The target is a DUF2218 domain-containing protein from Rothia.

Target sequence: MTETPQENTAVPAENQPAENYPAAESLPVRQRAVVATDRPARYIKQLGSHMGRKLGTAELPDGIRLTFNRDGIFRGYGDLRETDGALVMEVRAESDEQAAHLADVLDRHLVRFGERDELTVNFEAVPAS

Starting antibody Fv, numbered sequentially along each chain: VH: QVQLVQSGAEVKKPGASVKVSCKAFGYTFTDYYIHWVRQAPGQGLEWVGWIDADDGDTNYAQKFQGRVTMTRDTSISTAYMELSRLRSDDTAVYYCARAPIEREAFDIWGQGTMVTVSS VL: DIQMTQSPSSVSASVGDRVTIACRASESRVTSVNWYQQRPGKAPQLLIYATSFLQSGVPSRFSGSGSGTDFTLTINSLQPEDFATYYCQQTYSLPITFGGGTKLEIK

Predicted structure:
Amino acid sequence: MTETPQENTAVPAENQPAENYPAAESLPVRQRAVVATDRPARYIKQLGSHMGRKLGTAELPDGIRLTFNRDGIFRGYGDLRETDGALVMEVRAESDEQAAHLADVLDRHLVRFGERDELTVNFEAVPAS
Amino acid sequence: QVQLVQSGAEVKKPGASVKVSCKAFGYTFTDYYIHWVRQAPGQGLEWVGWIDADDGDTNYAQKFQGRVTMTRDTSISTAYMELSRLRSDDTAVYYCARAPIEREAFDIWGQGTMVTVSS
Amino acid sequence: DIQMTQSPSSVSASVGDRVTIACRASESRVTSVNWYQQRPGKAPQLLIYATSFLQSGVPSRFSGSGSGTDFTLTINSLQPEDFATYYCQQTYSLPITFGGGTKLEIK
């Protein structure tokens, strides 16, 4: 029996299978950027809404957590928070290389949304608890 | 099978328009950007623009602004690029490619559509 | 616009050789690049993303690295199917830009 070529059938993004992801605290590598802006809540909403259509999302007290899990491969978390009138972005991953990659993804997307504001993003390592 | 299948070759006269289609198979079309890249004969790769297949938002390279329109039809998982006011230096192979948001690398490319503009 | 300068523009090598292809970004904001292989008459194919991550299905003889604005693609023990043109790409800033390409030819 020969299978026909599979037609592309859209699967709603919000109906992704549940996965057991590592606890964020168990991930050894953290990087953080504090981005000066007068519109931190707006950027959190824009990034969360745009990227959350394609990634897993969860609410945090002052923001959102993005779960980088496309194609069944868990890469880490990206947290977007408003703290003291700034946008704080934090990535957590298993390795320095993966954390740097996730930080770069957040940097590029924020800069594109905030192009008129000329935002500066500098991720720095965060010591383990 | 994850793939992008483009419409066939086009021959156009200067001043005309061309619309190239790019149909997605084997993945959730709205989860990815679709980029358009062209390659003139014997030349390198030139980015034309992208469309977010989910909400239809677009970004075009400045040299194409005002001449290019990118659209998509999510009901048939198809992206389109229309280039107007064609001139001979628009002769190229036009590729569509998808990019996941978390990698921003073009991991699947269409086979290319040759567009020839000749008087 | 960010320019990506590849060198050399062409290189001749034999099967089994090690080849390194360079790509330089015009701006320090470019912190990573992607690499593509294009065989004659074919669409480009992704080899490396984010400077050093190997795309699924790409042989381990391909590797990427970077320092500052300088990025490299290394091919160990060349195979007959590796004779193609290679492009680097930045996606940090729009417009997205590619290097001019490096044609790898059989010696």

All structures and shifts in binding here come from computation, not experiment.

Heavy p.Glu104Tyr comes out far behind the starting design in the prediction. This CDR-H3 glutamate forms salt bridges with target Arg108 and Arg112 and a hydrogen bond to target His109. The tyrosine design cannot be placed reliably, so its contacts are unknown, but removing a negative charge beside those arginines is the likely cost. The start remains the incumbent.

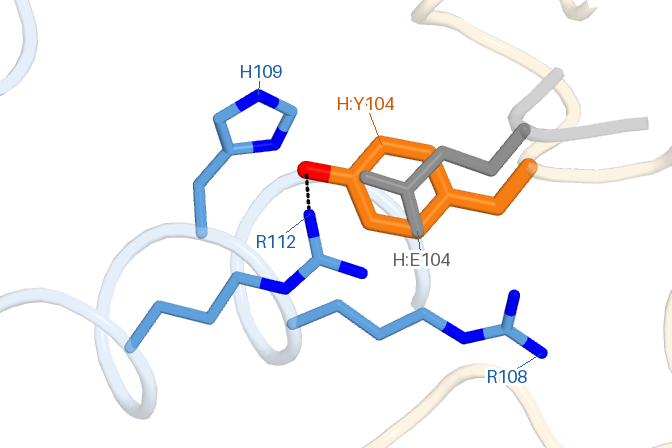
Heavy p.Glu104Tyr, with the old side chain gray, the new one orange, and target Arg108, His109 and Arg112 blue. The close-ups each come from a single predicted structure, whose polar contacts are dashed; the text follows the consensus of the predictions, so the two can differ.

Light p.Thr91Tyr leaves predicted binding essentially unchanged. This CDR-L3 position keeps its backbone hydrogen bond to target Arg112, and the ring now rests against target Arg108. Losses elsewhere, including the salt bridge from heavy Glu102 to target Arg75, may cancel that gain. The swap is dropped.

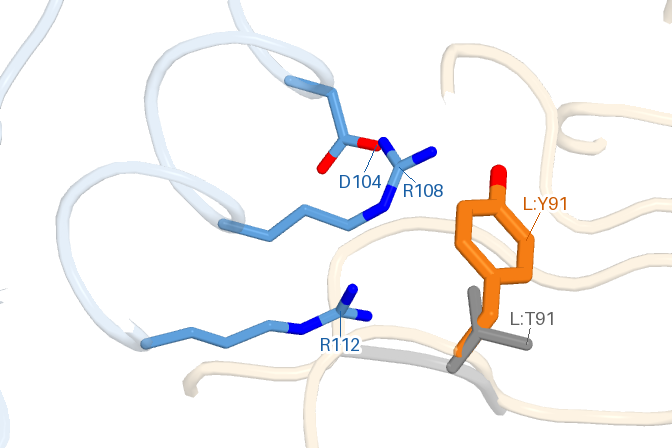
Light p.Thr91Tyr beside target Asp104, Arg108 and Arg112.

Heavy p.Thr28Tyr with light p.Tyr92Val ranks lower, and neither is kept. Heavy Thr28 in CDR-H1 has no lasting contact, whereas light Tyr92 in CDR-L3 hydrogen-bonds to target Asp107 and lies against target Arg108. Valine lacks both hydroxyl and ring, which makes it the likelier cause, but the swaps are not separated and the new binding geometry is uncertain.

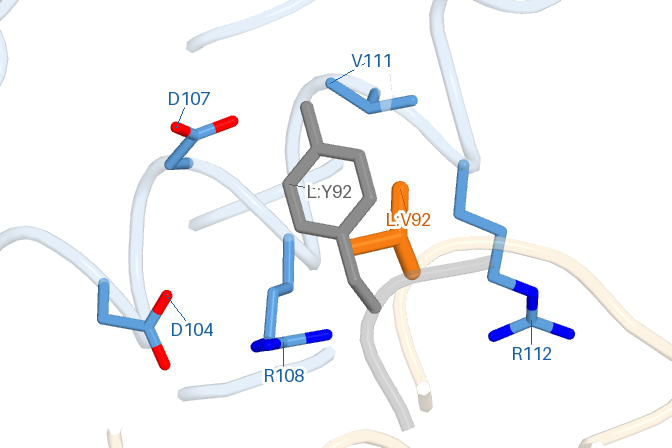
Light p.Tyr92Val near target Asp107, Arg108 and Val111.

With light p.Thr31Lys and light p.Thr91Val, predicted binding is much stronger. In CDR-L1, Lys31 only grazes target Asp104, to which threonine makes a hydrogen bond. Light Val91 keeps the backbone bond to target Arg112 and adds packing on target Arg108, while light Leu94 settles against target Arg112. A compact nonpolar group plausibly suits arginine's hydrocarbon stem, though tyrosine reaches the same residue without benefit, and neither swap can be credited alone. Both enter the incumbent.

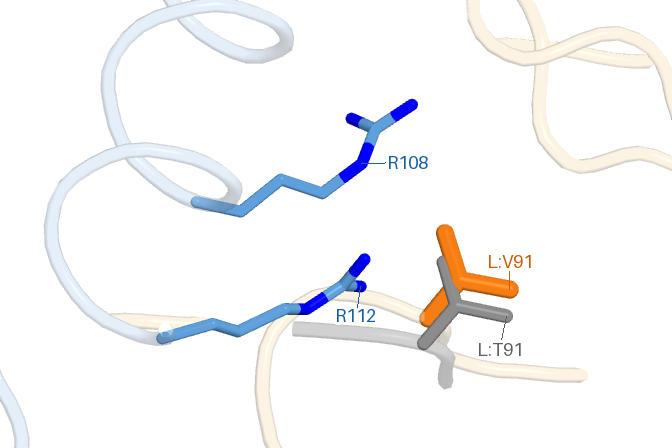
Light p.Thr91Val with target Arg108 and Arg112.

Light p.Ser32Arg is expected to reduce affinity sharply. The CDR-L1 serine just brushes target Asp104, whereas arginine forms a salt bridge with it and contacts target Ala100 and His101. These apparently favorable contacts do not explain the result, though burying a long, charged side chain may be costly. Serine stays.

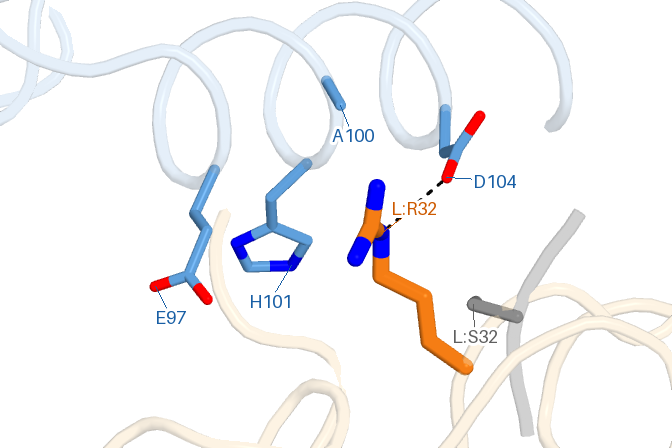
Light p.Ser32Arg among target Glu97, Ala100, His101 and Asp104.

Heavy p.Asp52Gln plus heavy p.Ile101Ser is predicted to destabilize the complex severely. In the incumbent, CDR-H2 Asp52 pairs with target Lys54, and CDR-H3 Ile101 nestles among target His50, Met51, Lys54 and His109. No dependable arrangement emerges for the new design. Losing either the charge or the hydrophobic bulk could be responsible, and both swaps are discarded.

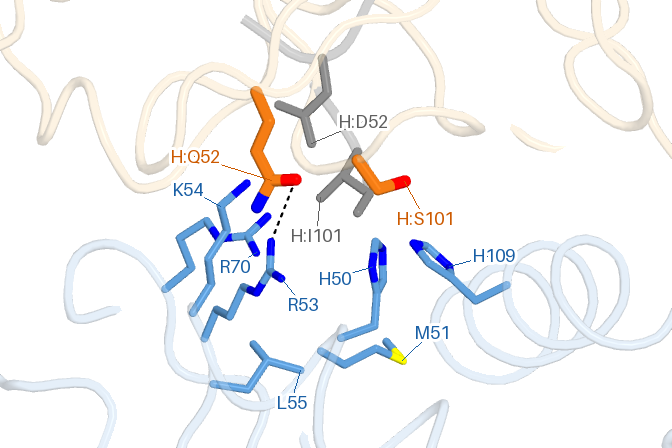
Heavy p.Ile101Ser and p.Asp52Gln near target His50, Met51, Lys54 and His109.

Light p.Val91Trp ranks far lower than the incumbent. The backbone bond to target Arg112 survives, but the packing on target Arg108 disappears, as does that of neighboring light Tyr92 on target Asp107. The indole is perhaps too large to lie where valine or tyrosine can. Valine is retained.

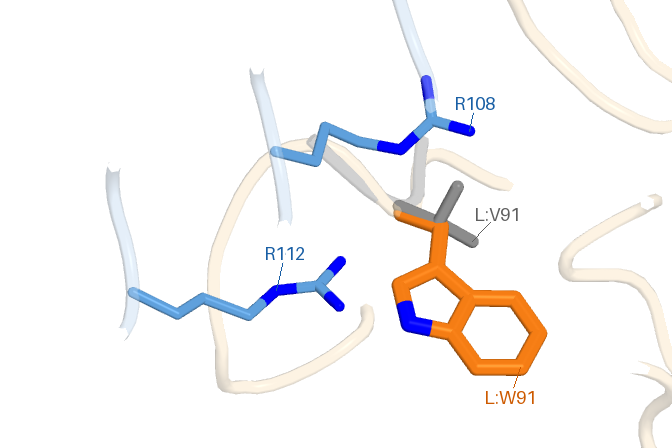
Light p.Val91Trp beside target Arg108 and Arg112.

Heavy p.Ile101Trp and heavy p.Arg103Gly together come out about level in the prediction. Tryptophan spreads across target Met51, Lys54, Leu55, Arg70, Val105 and His109. Glycine removes a positive charge near target Arg75 and makes a backbone hydrogen bond to target Arg108. However, the antibody shifts, and heavy Glu102 stops packing against target Phe68 and Arg70. Gains and losses may balance, and the incumbent stands.

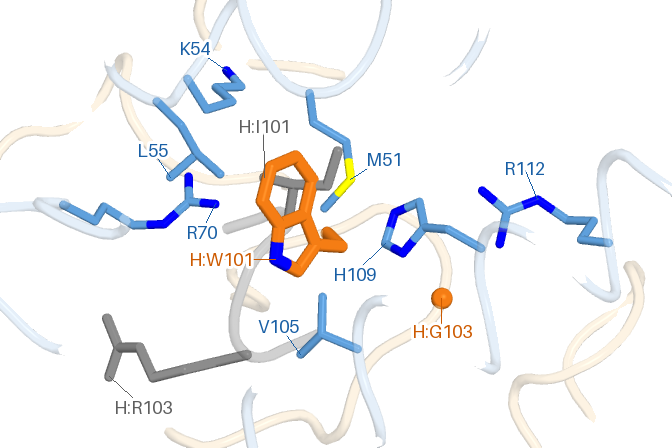
Heavy p.Ile101Trp and p.Arg103Gly with target Met51, Leu55, Arg70, Val105 and His109.

Heavy p.Glu102Asp with light p.Ser52Val is expected to enhance affinity. The shorter CDR-H3 acid still lies against target Phe68 and Arg70, but its salt bridge moves to target Arg75, while heavy Asp31 pairs with target Arg70. In CDR-L2, valine touches target Glu97, where serine has no regular partner. Either the rearranged charges or the added packing could account for the gain, and both swaps are carried forward.

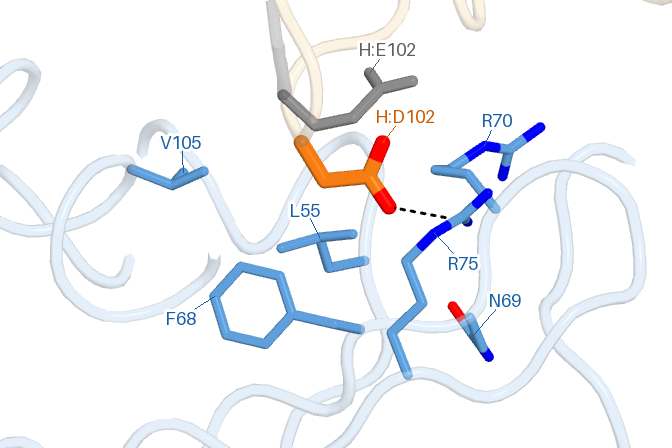
Heavy p.Glu102Asp near target Phe68, Arg70 and Arg75.

For heavy p.Gly26Ala with heavy p.Ile101Tyr, predicted binding is weaker. Alanine in CDR-H1 loses glycine's backbone hydrogen bond to target Asn8. Tyrosine turns toward target His50 and Arg53, giving up isoleucine's packing on target Met51, Lys54, Leu55 and His109. Uncovering that partly hydrophobic patch is a plausible cost, although alanine may contribute. Neither is adopted.

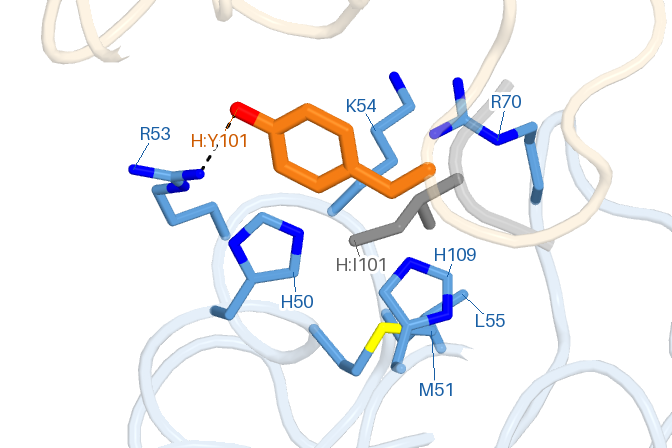
Heavy p.Ile101Tyr among target His50, Met51, Arg53, Leu55 and His109.

The design combining heavy p.Tyr32Phe and light p.Tyr49Ser comes out far behind in the prediction. Without its hydroxyl, the CDR-H1 ring still touches target Asp71 but cannot hydrogen-bond to it. The light framework tyrosine only skims target Arg75 and His101, and serine makes no consistent contact. The lost bond may matter, as may reduced support for nearby loops. The incumbent keeps both tyrosines.

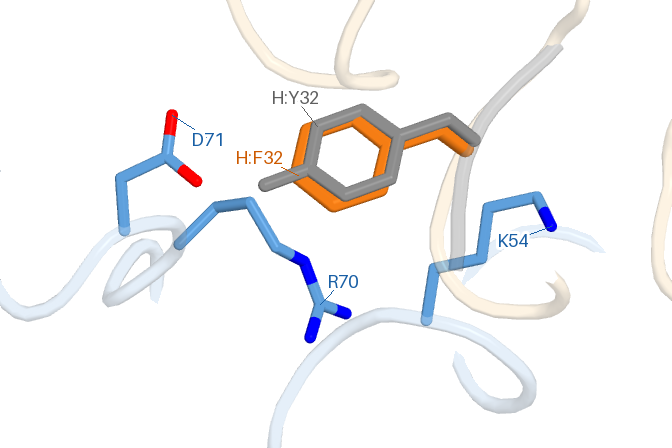
Heavy p.Tyr32Phe with target Lys54, Arg70 and Asp71.

Pairing heavy p.Asp55Tyr with light p.Ser32Arg is predicted to destabilize the complex greatly. The CDR-H2 aspartate has only a glancing contact with target Arg53, while tyrosine hydrogen-bonds to target Ser49 and leans on target His50 and Arg53. Light Arg32 replaces a hydrogen bond to target Asp104 with a salt bridge. Since that arginine alone ranks far lower in an earlier design, it is the likely liability, leaving the tyrosine's effect unresolved. Both are dropped.

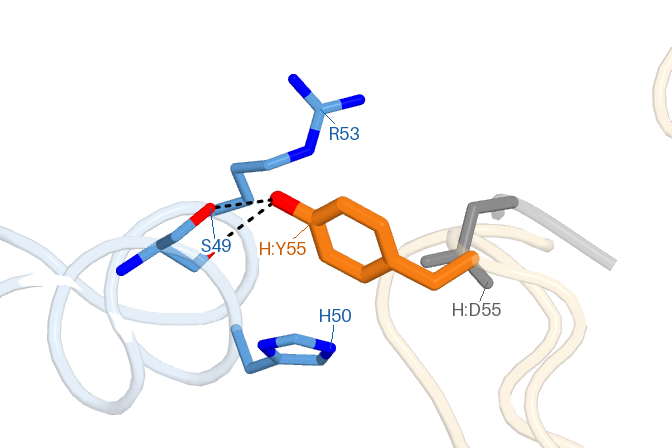
Heavy p.Asp55Tyr beside target Ser49, His50 and Arg53.

Heavy p.Gly26Pro with heavy p.Ile101Thr ranks lower. Proline, like alanine, loses the backbone bond to target Asn8. Threonine reaches only target Lys54, leaving target Met51, Leu55 and His109 behind. A smaller, more polar side chain probably fills this site poorly, though proline's share is unknown. The incumbent is unchanged.

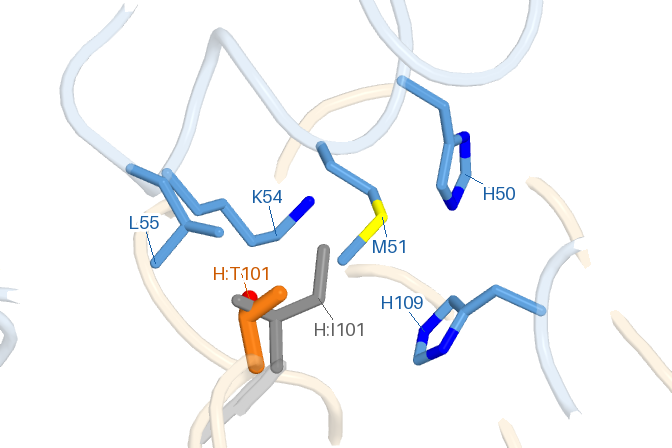
Heavy p.Ile101Thr near target Met51, Lys54, Leu55 and His109.

Heavy p.Arg103Ser comes out ahead in the prediction. The CDR-H3 arginine forms a salt bridge with target Asp71 but also presses against the like-charged target Arg75. Serine instead makes a backbone hydrogen bond to target Arg108. Nearby, heavy Ile101 gains a backbone bond to target His109, and heavy Asp102 takes over the salt bridge to target Arg70 from heavy Asp31. Relief of repulsion may let the loop settle, a benefit perhaps masked by the accompanying tryptophan in the glycine design. Serine joins the incumbent.

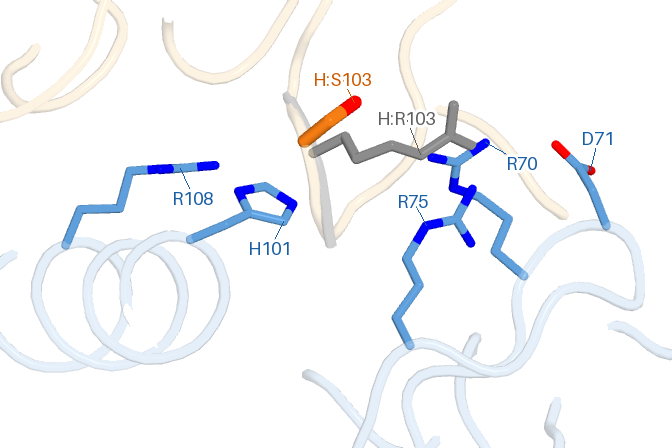
Heavy p.Arg103Ser with target Asp71, Arg75 and Arg108.

Heavy p.Tyr33Phe with light p.Ser32Thr makes no clear difference to predicted binding. The CDR-H1 ring loses its hydrogen bond to target His50 but stays against target Lys54. Threonine preserves the hydrogen bond to target Asp104 and adds packing there. The swaps may each be tolerated or may offset one another, and neither is kept.

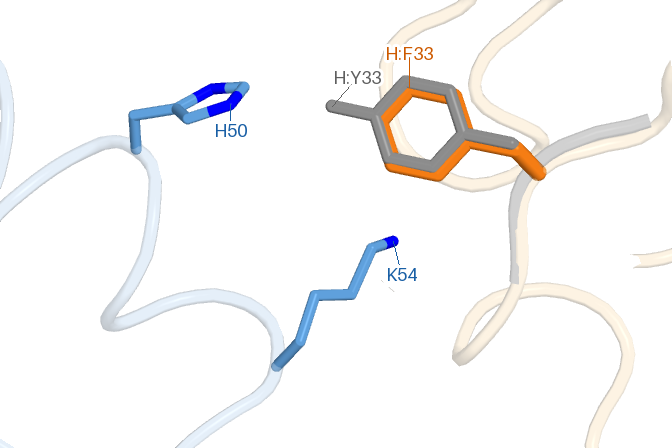
Heavy p.Tyr33Phe beside target His50 and Lys54.

The best design overall carries heavy p.Glu102Asp and p.Arg103Ser with light p.Thr31Lys, p.Ser52Val and p.Thr91Val. Its predicted binding is much stronger than the start's, and its interface is modelled with confidence.

Final sequence: VH: QVQLVQSGAEVKKPGASVKVSCKAFGYTFTDYYIHWVRQAPGQGLEWVGWIDADDGDTNYAQKFQGRVTMTRDTSISTAYMELSRLRSDDTAVYYCARAPIDSEAFDIWGQGTMVTVSS VL: DIQMTQSPSSVSASVGDRVTIACRASESRVKSVNWYQQRPGKAPQLLIYATVFLQSGVPSRFSGSGSGTDFTLTINSLQPEDFATYYCQQVYSLPITFGGGTKLEIK

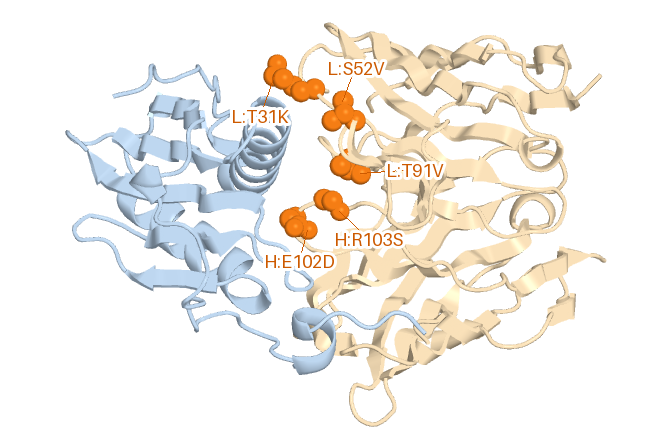
The whole final complex, with the target pale blue, the binder pale orange and side chains that differ from the start as orange spheres.

Against this target, the predictions favor an acidic heavy chain facing the basic surface. Heavy Glu104 pairs with target Arg108 and Arg112, heavy Asp102 with target Arg70 or Arg75, and heavy Asp52, Asp54 and Asp55 with target Arg53 or Lys54. Heavy 101 appears to need hydrophobic bulk that covers target Met51 and its neighbors, as isoleucine does, while heavy 103 is better served by a small neutral serine than by arginine. On the light chain, the favored combination has valines at 52 and 91 against target Glu97 and Arg108, with lysine at 31 and a small hydroxyl side chain at 32 facing target Asp104.

The clearest things to avoid in the predictions are tyrosine in place of heavy Glu104, arginine at light 32 and tryptophan at light 91. Paired swaps argue more tentatively for keeping heavy Gly26 and Tyr32 and light Tyr49 and Tyr92, and against polar residues at heavy 101. An added contact, even a salt bridge, does not by itself mean stronger predicted binding.